Researcher: The target is a winged helix-turn-helix domain-containing protein from Methylococcaceae.

Target sequence: MNKPYQTTAQQREILFSHLLAHHRITTLEARTKLDILHPAGRILELRKDGKNIHTYWTTQETPKGKHRIACYVLLSGGSNE

Starting nanobody, numbered sequentially: QVQLVESGGGLVQAGGSLRLSCAASGFSSTYYIMGWYRQAPGKEREFVAAINGRNGGPYYADSVKGRFTISRDNAKNTVYLQMNSLKPEDTAVYYCAVHLFGSGKPSKSNDYWGQGTQVTVSS

In silico complex, binder last:
Amino acid sequence: MNKPYQTTAQQREILFSHLLAHHRITTLEARTKLDILHPAGRILELRKDGKNIHTYWTTQETPKGKHRIACYVLLSGGSNE
Amino acid sequence: QVQLVESGGGLVQAGGSLRLSCAASGFSSTYYIMGWYRQAPGKEREFVAAINGRNGGPYYADSVKGRFTISRDNAKNTVYLQMNSLKPEDTAVYYCAVHLFGSGKPSKSNDYWGQGTQVTVSS
Repeated sequence: MNKPYQTTAQQREILFSHLLAHHRITTLEARTKLDILHPAGRILELRKDGKNIHTYWTTQETPKGKHRIACYVLLSGGSNE
Repeated sequence: QVQLVESGGGLVQAGGSLRLSCAASGFSSTYYIMGWYRQAPGKEREFVAAINGRNGGPYYADSVKGRFTISRDNAKNTVYLQMNSLKPEDTAVYYCAVHLFGSGKPSKSNDYWGQGTQVTVSS
């Protein structure tokens, strides 16, 4: 059975929906919960689209050890238009 | 051309209810998020509630959960915000917004805003 592919537009929609609901998402969460392999690129596109998203860095424990991982936070009501 | 028409604002006593509506036209994308933001005098605009056009899933700010309900009429691209148990701190201009995602490259032209409707909650 072939899995449907998410388009980049769909990935941006899914990420923004998560940020509206939860205010933040880490790279690990985007990959594991949302099946978005390249969240940094989607976040850059959302920022270019005017979304008020800031990147903070945090330490996450993964099966391969401790890593610095991006945390994306939606600020000031979601859109700065 | 995308147009948003808001209605339903007004003056209400604390504990009362209002229903806002927002009719959208001029887009056909299945990838959109449509909802409400609000801005009180001297404060930044803040998210209130939205609905995902693809799956109907609602999103709420923590400050309105349990009191506000967002819904939509799928046939008319109209979103409703039922506001119950209103408090004076809910006083703000409420803006309808639609975020489009399926019309090509990201740009500011993918976010559309209504003119705003005043909600005033007196104590």

Modeller: All structures, and all gains, losses or unchanged outcomes, are computed rather than measured.

Researcher: What do the nanobody mutations Phe101Thr and Pro106Leu do?

Modeller: The variant is predicted to bind much more weakly, with no reliable pose. In CDR3, Phe101 rests against the target's Arg12, Glu13 and Phe16, and Pro106 against its Arg12 and Glu45. Threonine may cover too little surface, or leucine may loosen the loop.

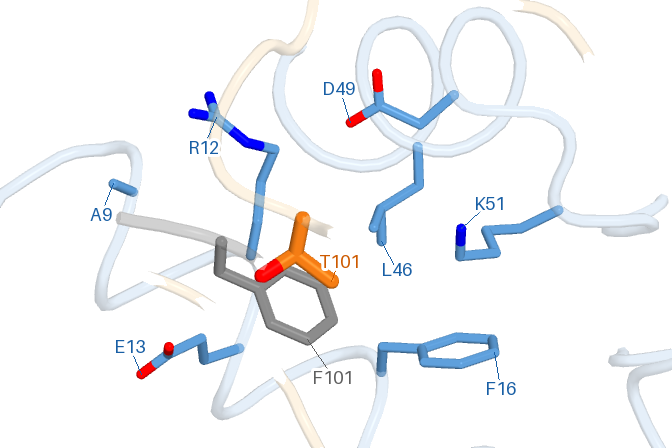
Phe101Thr near target Arg12, Glu13 and Phe16, with the old side chain gray, the new one orange and target residues blue. These views use one predicted model apiece and draw its polar contacts as dashes; the discussion ignores those that don't recur across predictions.

Researcher: And Asn52Trp with Tyr59Asp, in CDR2?

Modeller: Predicted binding is far weaker, and the placement is uncertain. Both original residues hydrogen-bond to target Ser17; Asn52 also bonds to its Glu13, and Tyr59 lies against its Ala21. Tryptophan may be too bulky, and aspartate too short and polar.

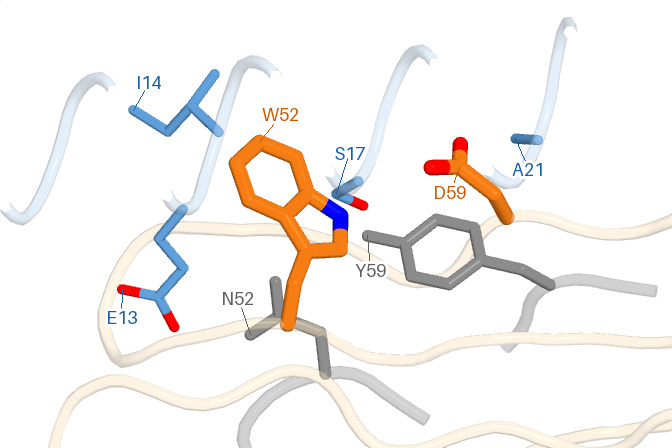
Asn52Trp and Tyr59Asp with target Glu13, Ser17 and Ala21.

Researcher: What about Arg54Gly with Asp111Thr?

Modeller: The pair is predicted to be very harmful, leaving no dependable pose. Arg54 in CDR2 forms a salt bridge with target Glu13, and Asp111 in CDR3 forms one with target Lys51. Removing both charges plausibly outweighs any relief of repulsion between Asp111 and target Asp49.

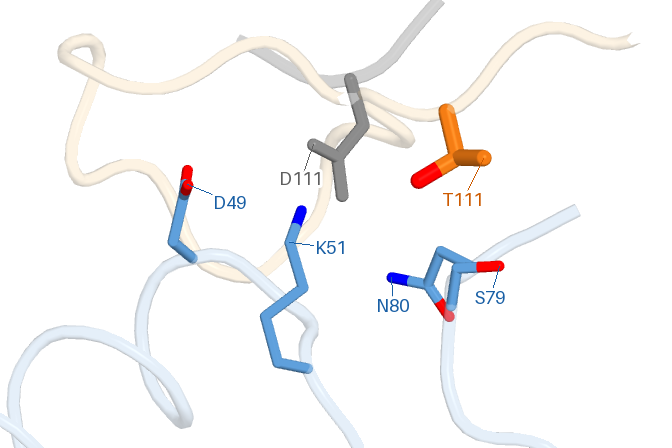
Asp111Thr beside target Asp49, Lys51 and Ser79.

Researcher: How do Ile33Thr and Ser107Tyr fare?

Modeller: They are predicted to weaken binding, and the pose is unresolved. Ile33 in CDR1 sits against target Ser17 and Leu20, where threonine would offer less nonpolar surface. Ser107 in CDR3 only grazes target Asp49, so tyrosine's part is unclear.

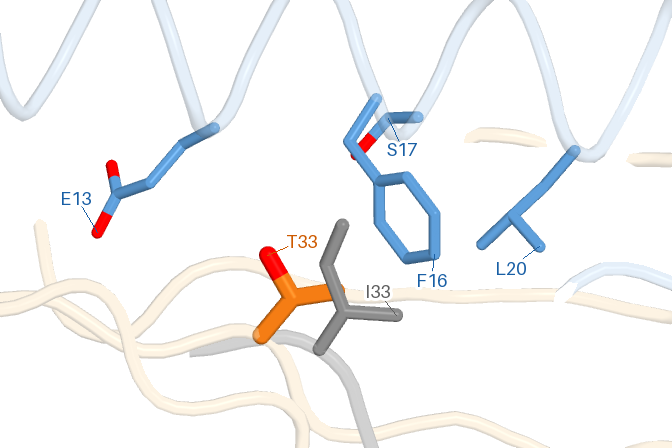
Ile33Thr near target Ser17 and Leu20.

Researcher: Suppose Arg54Gly comes with Tyr59Arg?

Modeller: That variant is predicted to bind more weakly. Arg59 keeps tyrosine's contacts with target Ser17 and Ala21, while Gly54 trades the salt bridge to target Glu13 for a backbone hydrogen bond. The nanobody also loses packing on target Lys51 and Glu81, which may contribute.

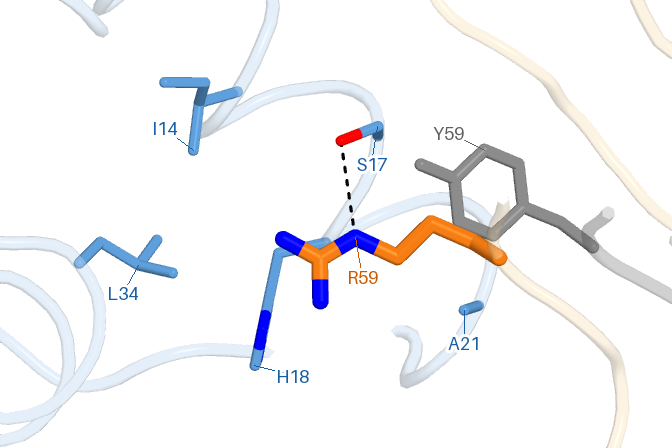
Tyr59Arg with target Ser17 and Ala21.

Researcher: And Tyr59Leu with Ser107Asn?

Modeller: This variant is predicted to bind more tightly and becomes the best design so far. Leu59 gives up the hydrogen bond to target Ser17 but packs on that residue and on Leu20, suggesting that a nonpolar side chain suits this helix face. Asn107 merely brushes target Lys48, and the framework gains contacts with target Ser76 and Gly77. Neither mutation can take sole credit.

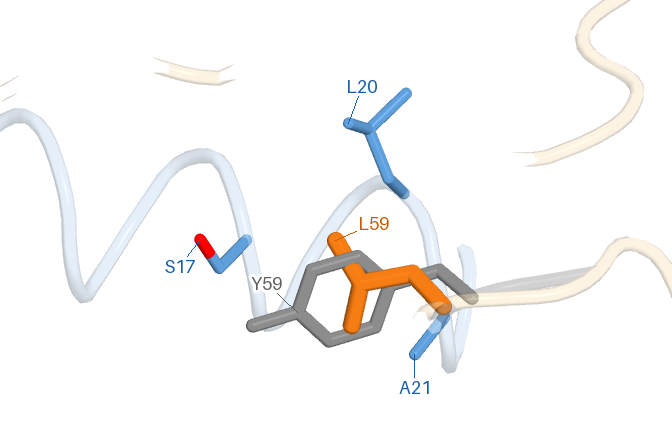
Tyr59Leu against target Ser17, Leu20 and Ala21.

Researcher: Building on that, what do Gly104Ala and Lys108Tyr do in CDR3?

Modeller: They are predicted to be very harmful. Gly104 has no stable contact, and Lys108 only skims target Lys48 and Asp49; both replacements just graze Asp49. Framework Arg45 loses its backbone bond to target Gly77, but these small changes hardly explain so large a drop.

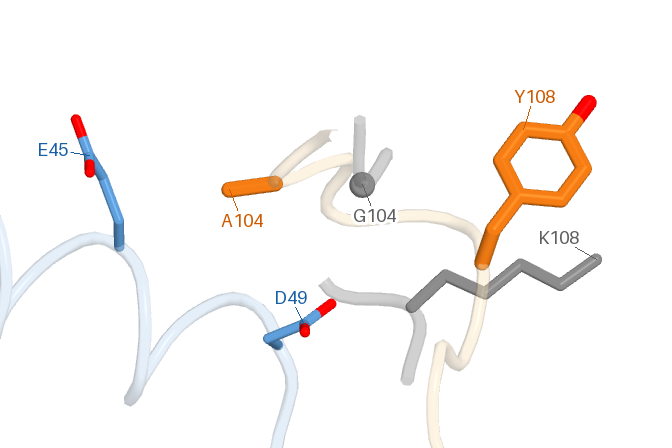
Lys108Tyr and Gly104Ala near target Glu45 and Asp49.

Researcher: What happens with Asn52Asp and Ser109Asp?

Modeller: The variant is predicted to bind far more weakly, without a credible pose. Asn52 hydrogen-bonds to target Glu13 and Ser17, and Ser109 in CDR3 to the backbone of target Asp49. Each mutation puts negative charge beside an acidic residue, so repulsion is a likely cause.

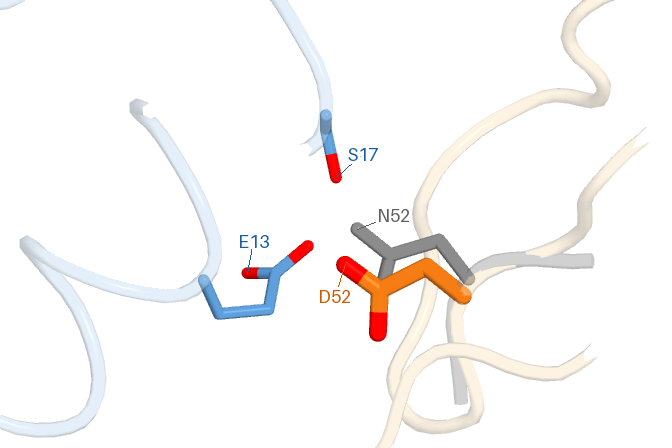
Asn52Asp, laid onto the earlier pose, beside target Glu13 and Ser17.

Researcher: How about Phe101Tyr with Asn107Tyr?

Modeller: Much weaker binding is predicted, with no settled placement. Phe101 now touches target Leu46 as well as Arg12, Glu13 and Phe16, and an added hydroxyl may fit that site poorly. Asn107 has little contact to lose, though a ring there could crowd the loop.

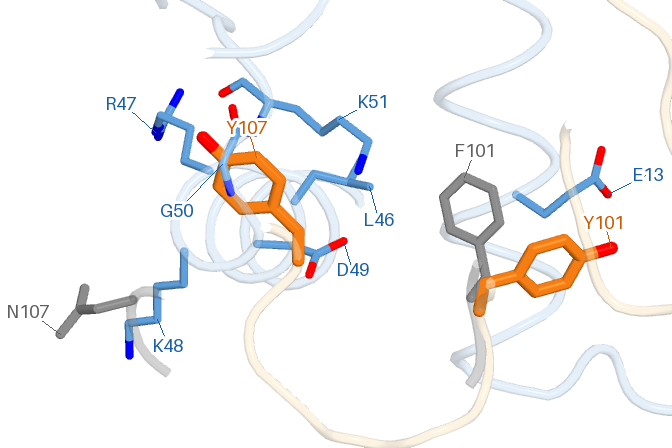
Phe101Tyr and Asn107Tyr, laid onto the earlier pose, near target Glu13, Leu46 and Lys48.

Researcher: And Ile33Thr with Asn110Tyr?

Modeller: Together they are predicted to be very harmful, and no trustworthy pose emerges. Asn110 in CDR3 hydrogen-bonds to target Asp49 through both backbone and side chain, an arrangement tyrosine is unlikely to reproduce. Threonine would also reduce Ile33's coverage of the target helix.

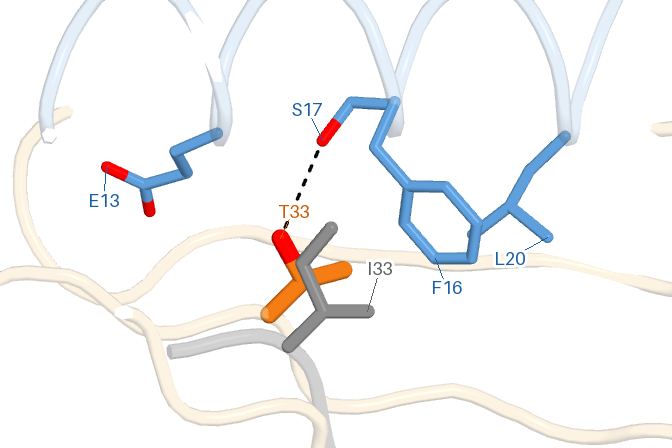
Ile33Thr facing target Glu13, Ser17 and Leu20.

Researcher: What if Phe101Tyr is paired with Gly104Asp?

Modeller: This too is predicted to bind much more weakly, with an uncertain pose. The hydroxyl again may disturb Phe101's packing. Gly104 has no lasting contact, but its flexibility could matter to the loop.

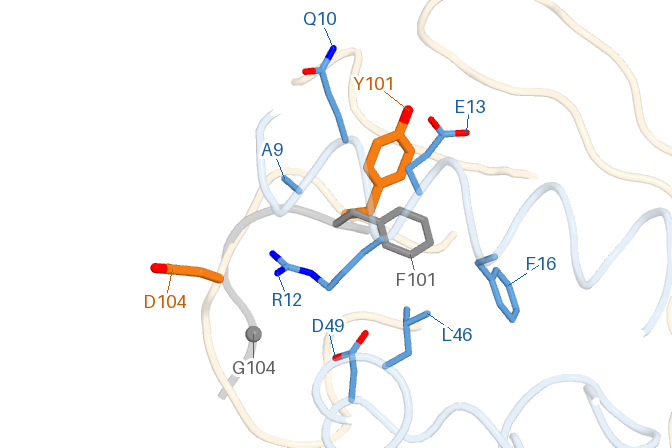
Phe101Tyr and Gly104Asp, laid onto the earlier pose, near target Arg12, Phe16 and Asp49.

Researcher: What do Tyr31Ile and Leu100Tyr do?

Modeller: Predicted binding is far weaker, and the nanobody cannot be placed reliably. Tyr31 in CDR1 covers target Ala9 and Gln10, perhaps beyond isoleucine's reach. Leu100 in CDR3 scarcely meets target Asp49, so its contacts explain little.

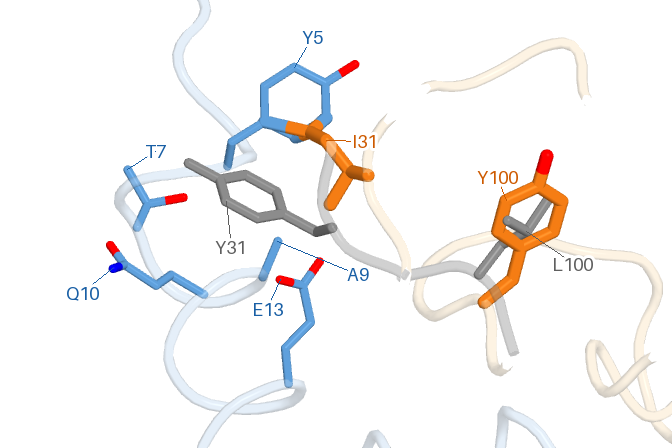
Tyr31Ile and Leu100Tyr, with target Ala9, Gln10 and Glu13.

Researcher: And Tyr31Asp with Ile33Pro?

Modeller: These are predicted to be very harmful, again without a clear pose. Aspartate replaces the ring on target Ala9 and Gln10 with a charge near its Glu13. Proline may distort the backbone where Ile33 meets the helix.

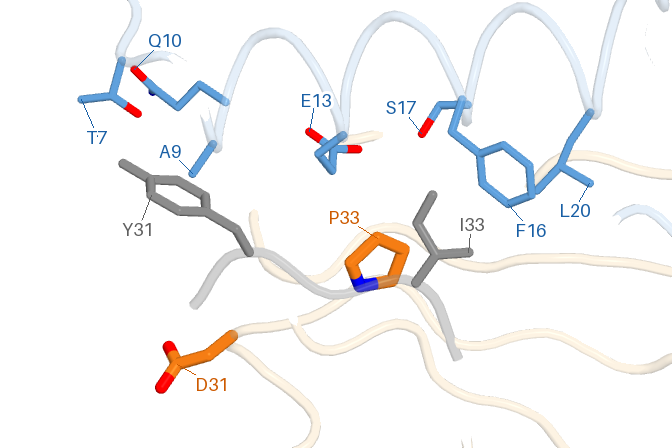
Ile33Pro and Tyr31Asp, laid onto the earlier pose, along target Gln10, Glu13 and Ser17.

Researcher: How does Ile33Tyr with Ser109Phe turn out?

Modeller: It is predicted to bind much more weakly. Tyr33 reaches target Phe16 in place of Glu13, while Phe109 abandons serine's bond to target Asp49 for the target's Asn52, Gly78 and Asn80. The pose shifts and Tyr31 leaves target Ala9 and Gln10, so the added bulk seems to displace the nanobody.

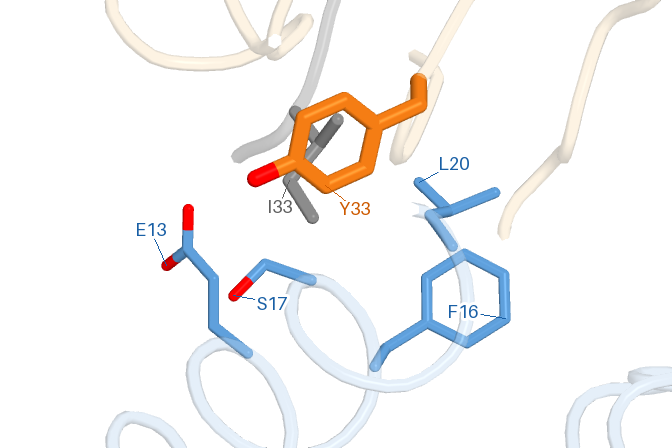
Ile33Tyr with target Phe16, Ser17 and Leu20.

Researcher: What about Asn52His with Ser103Arg?

Modeller: Tighter binding is predicted, making this the best design so far. His52 keeps the hydrogen bonds to target Glu13 and Ser17 and adds packing on Glu13. Position 103 in CDR3 has no persistent contact before or after, so histidine is the likelier contributor, though it is not isolated. The gain comes despite losing Arg54's salt bridge and Ile33's contact with target Leu20.

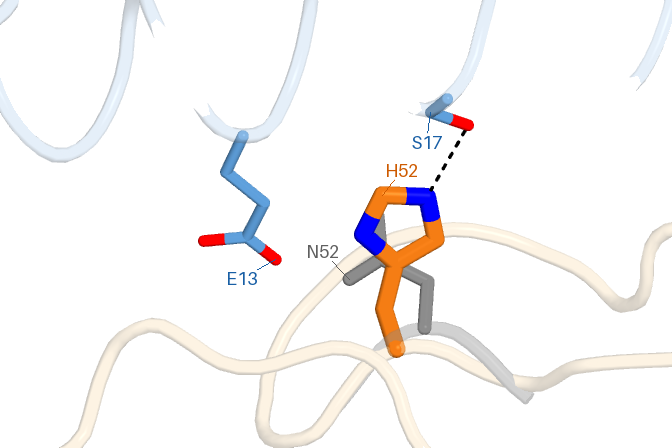
Asn52His beside target Glu13 and Ser17.

Researcher: And adding Ile33Leu with Gly102Asp?

Modeller: The pair is predicted to be helpful and is kept. Leu33 touches target Ser17 but no longer Glu13, and position 102 in CDR3 still only grazes target Ala9 and Arg12. Tyr31 gains target Glu13 and Leu59 gains its Ala21, while His52 loses its bond to Ser17. The benefit may be indirect; the contacts leave it unclear.

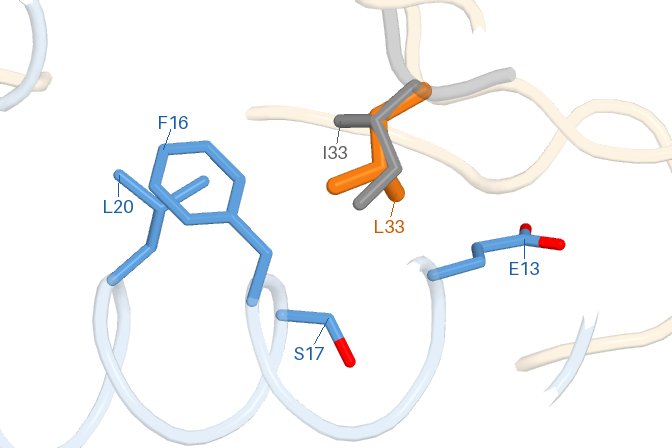
Ile33Leu near target Glu13, Ser17 and Leu20.

Researcher: Which design is best overall?

Modeller: The one carrying Ile33Leu, Asn52His, Tyr59Leu, Gly102Asp, Ser103Arg and Ser107Asn. It is predicted to bind much more tightly than the start, with moderate confidence in the interface.

Final sequence: QVQLVESGGGLVQAGGSLRLSCAASGFSSTYYLMGWYRQAPGKEREFVAAIHGRNGGPLYADSVKGRFTISRDNAKNTVYLQMNSLKPEDTAVYYCAVHLFDRGKPNKSNDYWGQGTQVTVSS

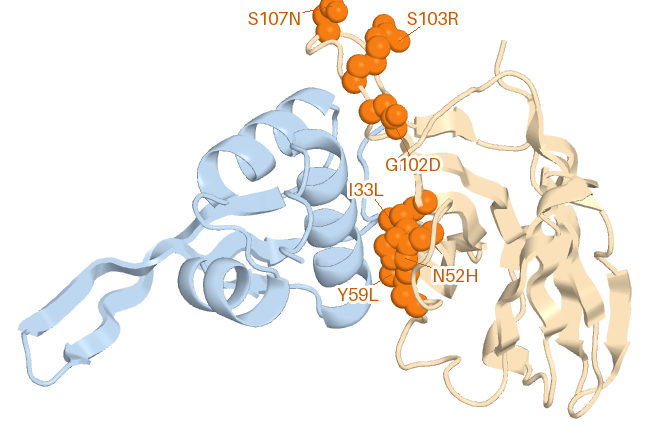
The final complex, with the target pale blue, the nanobody pale orange and the mutated side chains as orange spheres.

Researcher: What does this target want from a binder?

Modeller: The predictions favor covering the target helix from Ala9 to Ala21. On the nanobody, that means Phe101 against target Arg12, Glu13, Phe16 and Leu46, Tyr31 near the helix's start, and medium-sized aliphatic side chains at 33 and 59. Position 52 suits a hydrogen-bond donor such as histidine, facing target Glu13. Alongside, Asp111 pairs with target Lys51, His99 packs on target Phe16 and Lys51, and the framework meets target Leu20 and the loop from Ser76 to Glu81.

Because mutations come in pairs, individual preferences remain inferences. The predictions disfavor acidic residues facing target Glu13 or Asp49, replacing Phe101 even with tyrosine, threonine or proline at 33, and new aromatic bulk at 33 or 107 to 110.